The target is an IclR family transcriptional regulator from Pseudomonadota.

Target sequence: MIRAVARALAVFDAYDNDHLSLSLQDIAKRIGMPKTTTFRLVNTLERAGFLMRMDSQQYCLSLKLARLGGLVRSTLSISEIARPVMQQVNEQTSETISLNVIVGNDRMVLEVVDTPSPLMSMVRPGQNMPLNLSASSGVLLAHMEPEELERVLKVIITEPTFDRAALDRELAHVRQQGYAISHGQRVPGLTAIAVPIFDIHDNVRHCLALTGPSIRVDVRGDALADIMIAAGRNISSRLGASPEHSVDMKLLMGDAAKNTSIPARKKPVAKKVAAKKRTEASATE

Starting binder sequence: SSDLKRQERAYRKFLKKVLNSPLDPKLKKRFEKALKKNFKKYKKAVKKAKGIKSKKKRKSALKKARRKFVGFLFQAKPYFKEELNN

This is the structural model for those sequences.
């Protein structure tokens, strides 16, 4: 544990629903630290953009934290939407299914539905890794806007001999076929199949991945890709993506496709982030 | 082709599941109609694809037809899933 970091993070514990604007002295008292130490912590957090000085001697949580909270709520909401679809893919394929999100220049695993027949643990929730040429990363890179792609590649590509033209051809192929596949590039003997998830703005910030032993996955490749594409379109439809990325709602029962499949109780946890005392008033759904 | 036979078996298996479902009769009839329509579209697309001279384009057309039908089945199956009894 890095003690200075732990102390800086503890400054946030001074704030709650009843203490939204605090003086330096108030913060020091609430976190049980000397005023001189607290000054240095608060000054660091303000310069880093996590605290905002309001007027003389008062400090508030900055909007940077609200942006982070918004990302958390978005991630949690898609996990709830995706989970039943991931379970269906897992049932039909018997392979590990994961939901992945872009986090800066990395990808993070949000949800996993494990194979009933594991050979090894392959994917864990919260696992974070640099974007690379894996199936999941390939899908995410293939759907980035050109400016974002350039920024990400500058960070993740360190080899002077990198063939950018080959990457661009591979990303174009991924976009054209609607999925990416990797055969043991990261872990020998594992094959992954990934598909994009389009949000309401038709942006791809998430992907769905199937991962399993090459001996099981490779022989079923086309069939698994079909199932994965159907799953990605289902999730994208529930997120409100454009028709070309979605399921035709008339295929089923008119209104059934409009039901986002999250339980009809509409007070999603992600919408109620405020630390105001919660009465159990959400029972009015 | 063997792929057509495979999809016909999938169609018939799911049709039986629709007909035996405890769902509302009007809803079952709508699903039955949609399933039959989509399988008919699939068979039509396979027949059209078999007339394509290019082996590469014929394989691509057959894959596209299968993907659409598999996609329909994937979307429809959750409405006919049995719940576990404990």
């Amino acid at each position: 544990m890095i003690r200075a970091v732990a102390r800086a993070l503890a400054v946030f514990d001074a704030y709650d629903n009843d203490h939204l604007s605090l003086s330096l002295q108030d913060i020091a008292k609430r976190i049980g630290m000397p005023k001189t130490t607290t000054f240095r912590l608060v000054n660091t957090l303000e310069r880093a953009g996590f605290l905002m000085r309001m007027d003389s001697q008062q400090y508030c949580l900055s909007l940077k934290l609200a942006r982070l909270g918004g990302l958390v709520r978005s991630t949690l909401s898609i996990s709830e939407i995706a989970r039943p679809v991931m379970q269906q893919v897992n049932e039909q394929t018997s392979e590990t299914i994961s939901l992945n999100v872009i986090v800066g220049n990395d990808r993070m695993v949000l949800e996993v539905v494990d194979t009933p027949s594991p050979l090894m643990s392959m994917v864990r929730p919260g696992q974070n890794m640099p974007l690379n040429l894996s199936a999941s990363s390939g899908v995410l890179l293939a759907h980035m806007e050109p400016e974002e792609l350039e920024r990400v590649l500058k960070v993740i590509i360190t080899e002077p001999t990198f063939d950018r033209a080959a990457l661009d051809r591979e990303l174009a192929h991924v976009r054209q076929q609607g999925y990416a596949i990797s055969h043991g590039q990261r872990v020998p003997g594992l094959t992954a199949i990934a598909v994009p998830i389009f949000d309401i703005h038709d942006n791809v910030r998430h992907c769905l991945a199937l991962t399993g032993p090459s001996i099981r996955v490779d022989v079923r490749g086309d069939a698994l890709a079909d199932i994965m594409i159907a799953a990605g379109r289902n999730i994208s439809s529930r997120l409100g993506a454009s028709p070309e990325h979605s399921v035709d709602m008339k295929l089923l029962m008119g209104d059934a496709a409009k039901n986002t499949s999250i339980p009809a109780r509409k007070k999603p946890v992600a919408k109620k982030v405020a630390a105001k005392k919660r009465t159990e008033a959400s029972a009015t759904e | 082709s063997s792929d057509l036979k495979r999809q016909e078996r999938a169609y018939r298996k799911f049709l039986k599941k629709v007909l035996n479902s405890p769902l509302d009769p009007k809803l079952k009839k709508r699903f039955e109609k949609a399933l039959k329509k989509n399988f008919k579209k699939y068979k039509k697309a396979v027949k059209k694809a078999k007339g394509i001279k290019s082996k590469k384009k014929r394989k691509s057309a057959l894959k596209k037809a299968r993907r659409k039908f598999v996609g329909f089945l994937f979307q429809a199956k959750p409405y006919f899933k049995e719940e576990l009894n404990n």

Every structure and binding outcome described here is computed, not measured.

## Design 1: R66H, A76Y, P78H

In the starting binder's third helix, Arg66 forms a salt bridge with target Asp226, Ala76 grazes target Leu252, and Pro78 rests on target Gln88. Mutating them together brings a large predicted loss, with no reliable binding pose. Histidine is mostly uncharged, so a weakened salt bridge may contribute.

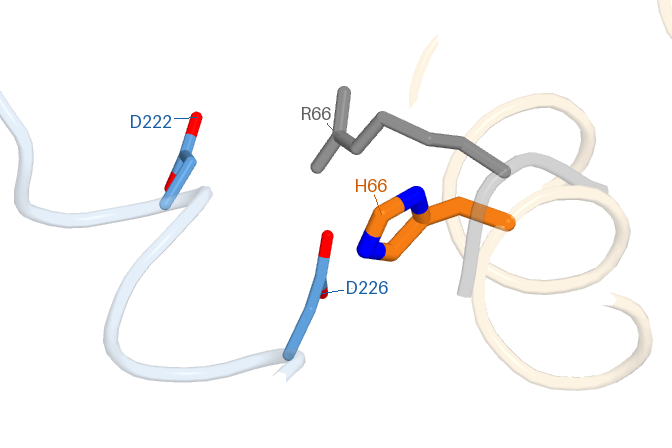
R66H (old side chain gray, new orange) is overlaid on the parent's pose near target Asp222 and Asp226 (blue). Each close-up shows one of several predicted models, with close polar atoms joined by dashes; only those that persist from model to model count as bonds in the text.

## Design 2: A76M, K81R

Ala76 again changes, alongside Lys81, which pairs with target Glu91. Predicted binding is greatly reduced, and the binder cannot be placed with confidence. Arginine preserves the charge, so crowding by methionine is plausible, though unproven.

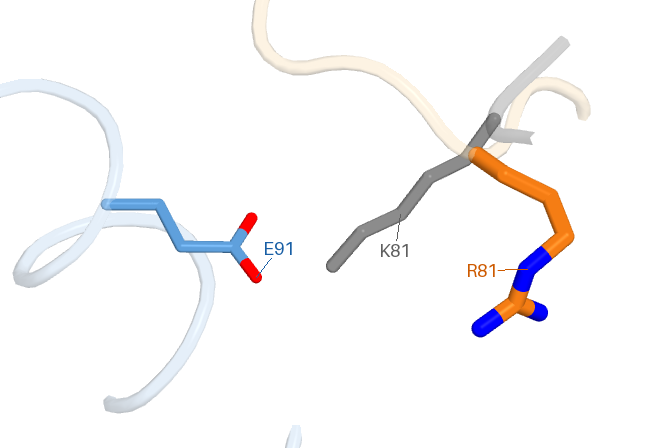
K81R is overlaid on the parent's pose beside target Glu91.

## Design 3: G71E, Y79I

In the same helix, Gly71 hardly reaches target Ala230, while Tyr79 lies against target Met253. The result is a large predicted gain, and this design becomes the parent sequence.

The pose shifts. Glu71 contacts target Ala230 and Val247 and forms a salt bridge with Arg233. Ile79 meets target Leu252, and binder Val70 gains target Ile227. Glutamate probably helps by filling space and favoring a helix more than glycine does, but Ile79 may share the credit.

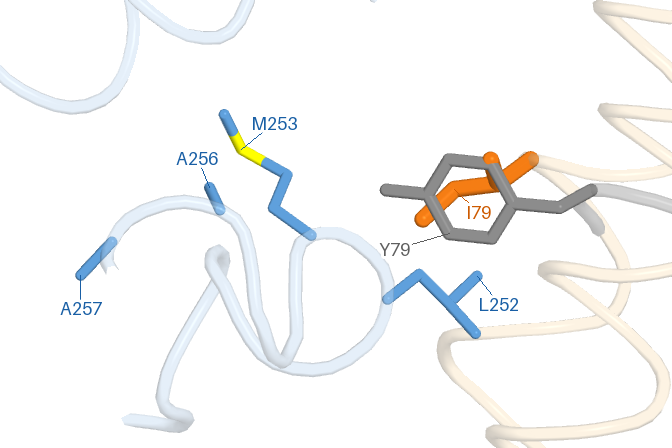
Y79I is shown with target Leu252, Met253, Ala256 and Ala257.

## Design 4: R30L, F74W

Arg30, in the second helix, brushes target Met1 and Leu252. Phe74 nestles among target Val85, Gln88, Val89, Gln92, Ile227, Ala230 and Ala231. Predicted binding is sharply reduced, leaving no dependable pose. Tryptophan may be too large for this mostly nonpolar pocket.

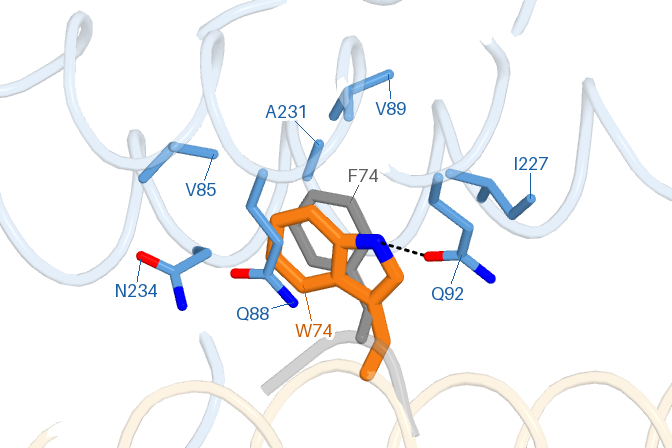
F74W is shown with target residues including Val85, Val89 and Ile227.

## Design 5: F31L, Q75T, A76E

Binder Phe31 touches target Leu252, Gln75 touches target Val247, and Ala76 has no consistent partner. A large predicted loss follows, and the pose is uncertain. Both shortened side chains could lose packing, and threonine suits helices poorly, but the effects cannot be separated.

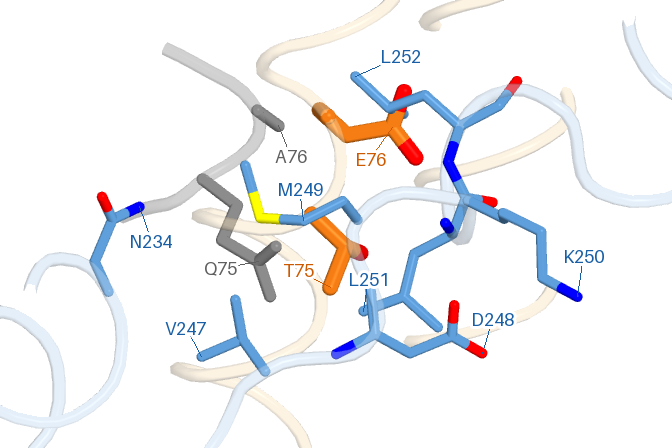
Q75T and A76E are overlaid on the parent's pose near target Asn234, Val247 and Leu252.

## Design 6: K77Q, P78F

Binder Lys77 skims target Gln88 and Gln92, and Pro78 sits against Gln88. Predicted binding is greatly improved, and both mutations enter the parent sequence.

Gln77 hydrogen-bonds to target Gln92. Phe78 covers target Pro84, Val85, Arg238 and Met249, and its backbone hydrogen-bonds to Gln88. Binder Ile79 also reaches Met249. Replacing proline likely regularizes the helix while the ring buries more surface, although Gln77 may matter too.

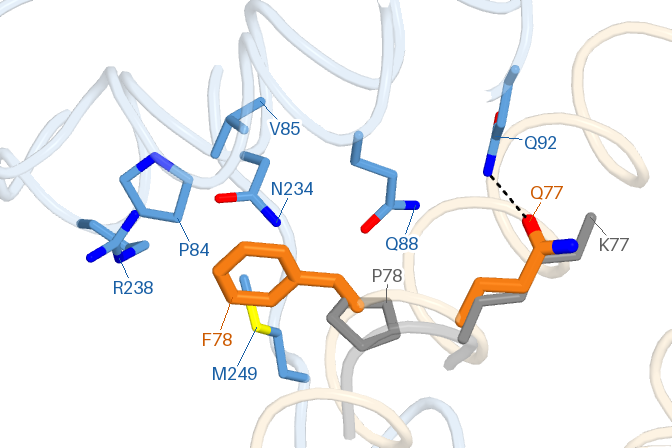
P78F and K77Q are shown with target residues including Pro84, Val85, Gln92 and Arg238.

## Design 7: K26I, R30E, R66W

Binder Lys26 makes no lasting contact, Arg30 grazes target Met253, and Arg66 touches target Asp222 while pairing with Asp226. Here predicted binding is reduced.

Ile26 stays unengaged, Glu30 brushes target Leu252, and Trp66 hydrogen-bonds to Asp226. The pose shifts: binder Phe31, Ala34 and Gln75 gain contacts, while Phe72 and Ile79 lose some. Removing positive charge near the aspartates is one likely cost.

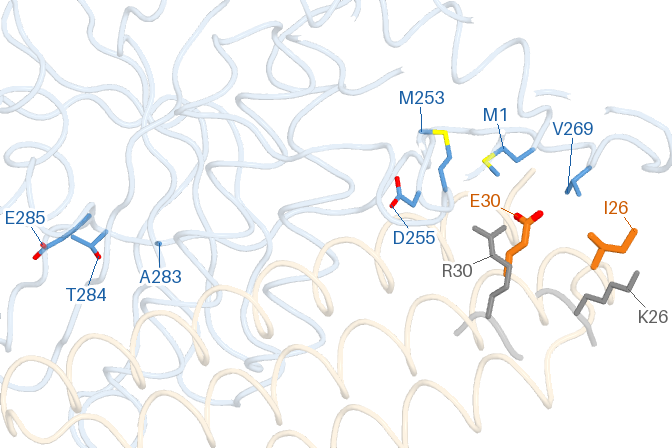
R30E and K26I are shown with target residues including Met1, Met253 and Asp255.

## Design 8: R66K, F78E

Binder Arg66 pairs with target Asp226, and Phe78 covers the patch around target Pro84 and Val85. The predicted loss is large, with no trustworthy pose. Lysine retains the charge, so the likelier cause is putting glutamate on a largely nonpolar surface.

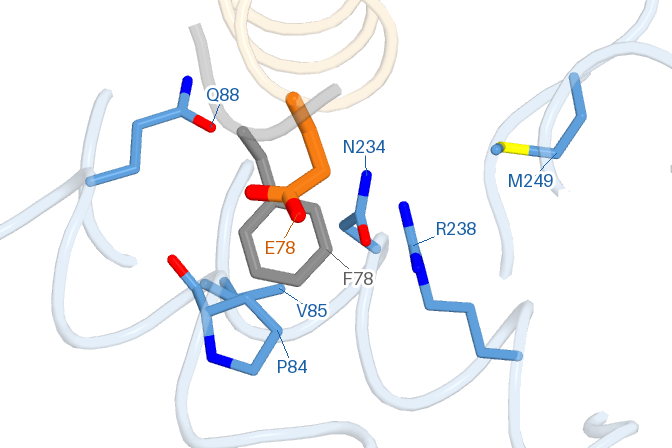
F78E is shown with target residues including Pro84, Val85, Arg238 and Met249.

## Design 9: A34V, E71K

Ala34, in the second helix, contacts target Met253, and Glu71 pairs with target Arg233. Predicted binding is much reduced, and no clear pose emerges. Lysine would be expected to repel Arg233, and valine may also crowd Met253.

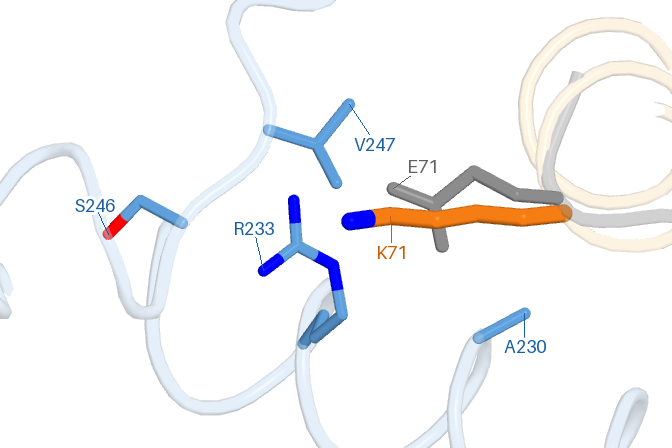
E71K is overlaid on the parent's pose near target Ala230, Arg233 and Val247.

## Design 10: F31W, F74I

Binder Phe31 leans on target Met253, while Phe74 fills the pocket between target Val89 and Ile227. These mutations give a large predicted loss and an unreliable pose. Branched isoleucine probably cannot replace a flat ring, though the bulkier Trp31 could also interfere.

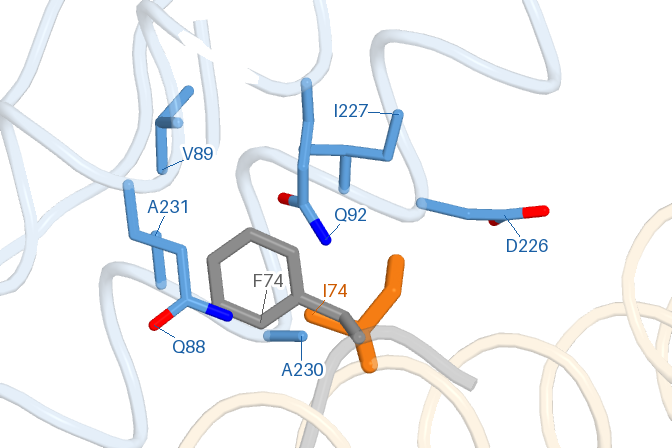
F74I is shown with target residues including Val89, Ile227 and Ala230.

## Design 11: A10E, K37R, Q75N

Ala10 and Lys37, in the first and second helices, have no steady partners. Gln75 hydrogen-bonds to target Asn234 and the Ala230 backbone, and touches Val247 and Leu252. Predicted binding is improved, making this the parent sequence.

Glu10 remains unengaged, and Arg37 lightly contacts target Leu251 through Gly254. Asn75 gives up the Ala230 bond, keeps the other partners and adds target Met249. The shorter amide may fit more snugly, but the contacts do not clearly explain the gain.

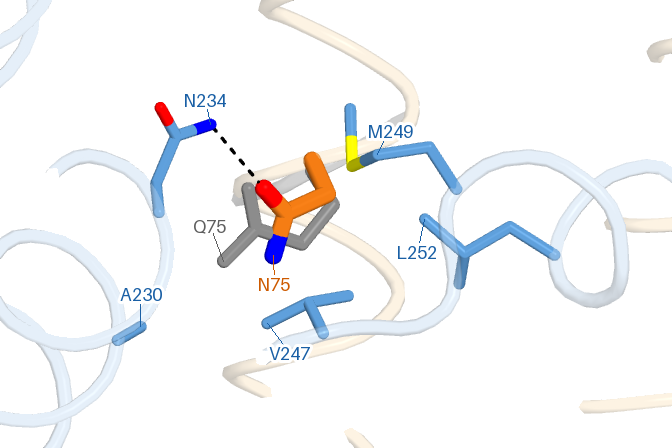
Q75N is shown with target Ala230, Asn234, Val247, Met249 and Leu252.

## Design 12: K26D, R66Y, E71D

Binder Lys26 has no regular partner, while Arg66 and Glu71 form salt bridges with target Asp226 and Arg233, respectively. The outcome is a large predicted loss.

Asp26 stays unengaged, and Tyr66 offers Asp226 a hydrogen bond but no charge. Asp71 keeps its salt bridge but no longer reaches target Ala230. Binder Phe31 and Asn75 also lose packing. Both charge at 66 and length at 71 may matter.

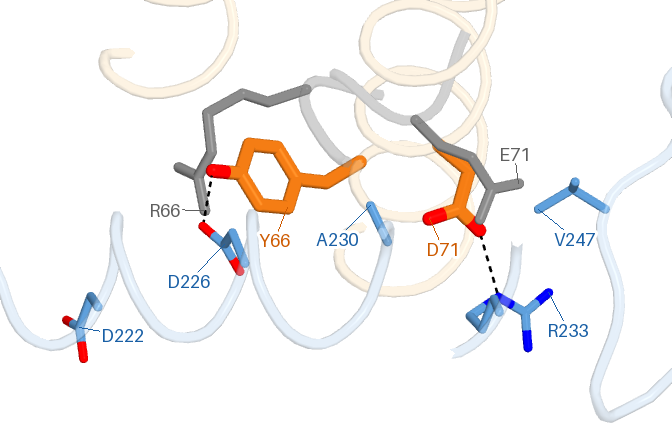
E71D and R66Y are shown with target residues including Asp226, Ala230 and Arg233.

## Design 13: F31L, V70L

Binder Phe31 touches target Met253, and Val70 sits against target Asp226 and Ile227. Predicted binding is reduced.

Leu31 still meets Met253, and binder Arg66 gains target Asp222, but Leu70 loses Ile227. Compact valine may fit better here, although the missing ring at 31 could also count.

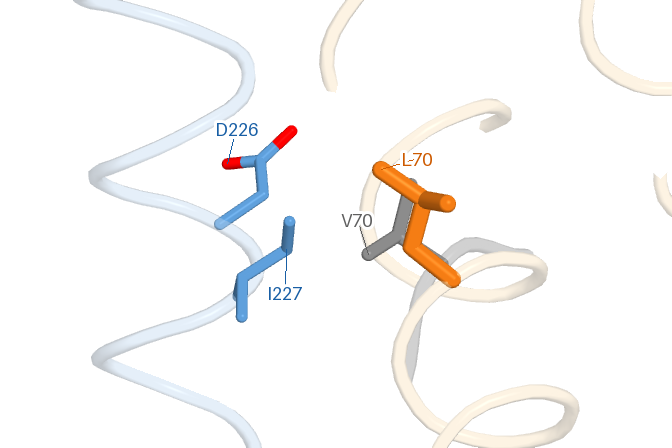
V70L is shown with target Asp226 and Ile227.

## Design 14: A34E, F74L

Binder Ala34 adjoins target Met253, and Phe74 occupies its pocket. A large predicted loss results, without a credible pose. Leucine may underfill the pocket, while glutamate brings charge against a nonpolar methionine.

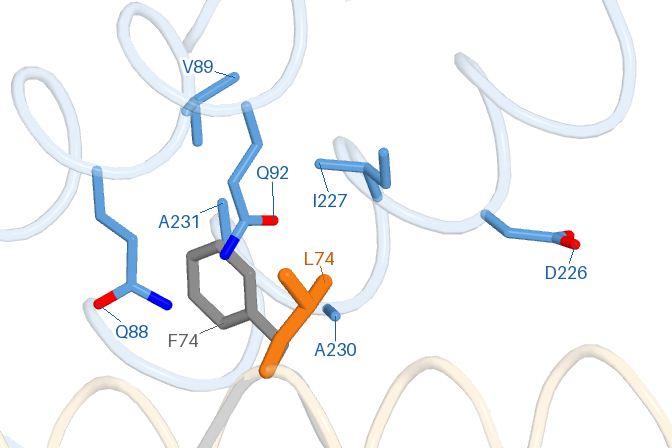
F74L is overlaid on the parent's pose among target residues including Val89, Ile227 and Ala231.

## Design 15: R30Y, N75V

Binder Arg30 skims target Met253 and Asp255. Asn75 hydrogen-bonds to target Asn234 and contacts Val247, Met249 and Leu252. Predicted binding is greatly reduced.

The pose shifts, with Tyr30 reaching target Ile262 and the Leu252 backbone. Val75 retains only Val247, and binder Phe31, Arg67 and Ile79 lose contacts. Valine's side chain cannot hydrogen-bond, which suggests that an amide helps position this helix.

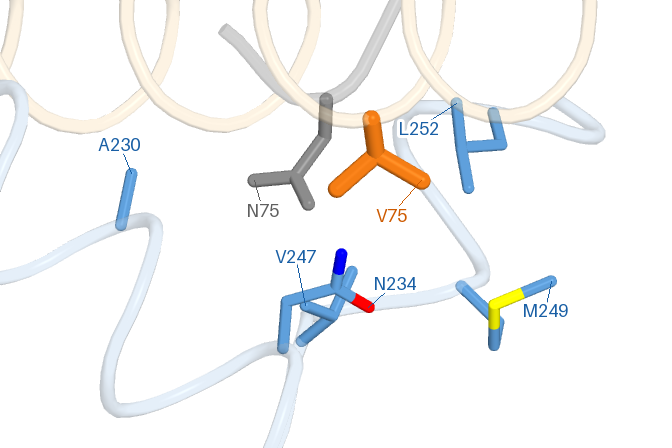
N75V is shown with target Ala230, Asn234, Val247, Met249 and Leu252.

## Design 16: E71R, F78V, I79Y

Binder Glu71 pairs with target Arg233, Phe78 covers target Pro84, Val85, Gln88 and Arg238, and Ile79 touches target Met249 and Met253. The predicted loss is large.

Arg71 puts positive charge beside Arg233, Val78 keeps only Gln88, and Tyr79 keeps only Met253. Binder Phe74 and Arg67 also lose contacts. A new salt bridge from binder Glu82 to target Arg238 apparently cannot offset the repulsion and lost packing.

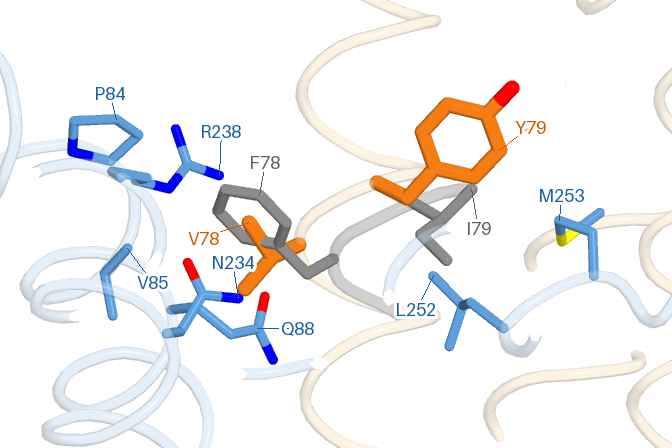
F78V and I79Y are shown with target residues including Pro84, Val85, Arg238 and Met253.

## What this target wants from a binder

Design 11 is the best overall, with a confidently modelled interface and a large predicted gain over the start. It carries A10E, K37R, G71E, Q75N, K77Q, P78F and Y79I.

Final binder sequence: SSDLKRQEREYRKFLKKVLNSPLDPKLKKRFEKALKRNFKKYKKAVKKAKGIKSKKKRKSALKKARRKFVEFLFNAQFIFKEELNN

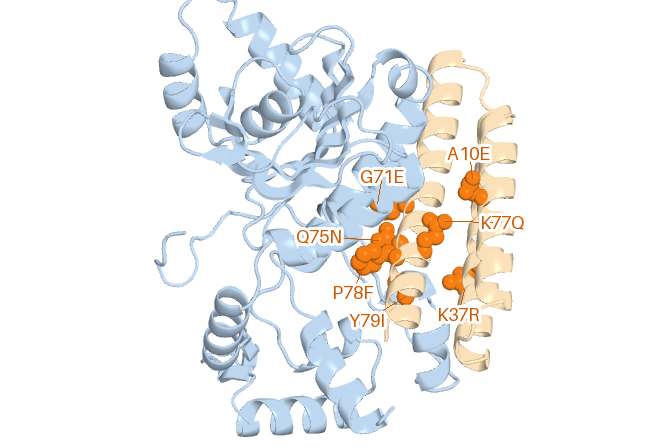
The final complex shows the target in pale blue and the binder in pale orange, with mutated side chains as orange spheres.

No mutation was tested alone, so each preference is an inference. The predictions favor an interface carried by the binder's third helix, with Phe74 in the pocket lined by target Val85, Val89 and Ile227, and Phe78 over target Pro84 and Val85. Compact Val70 and Ile79 extend this packing, while Phe31 and small Ala34 meet target Met253 from the second helix.

Around this core, the predictions favor complementary polar groups: Arg66 and Arg67 at target Asp226, Glu71 at target Arg233, Lys81 at target Glu91, and the amides Asn75 and Gln77 at target Asn234 and Gln92, respectively.

They disfavor resizing Phe74, removing the ring at 78, placing positive charge at 71, or losing the charge at 66 or the amide at 75. Enlarging Ala34 or Ala76 likewise appears only in designs with reduced predicted binding.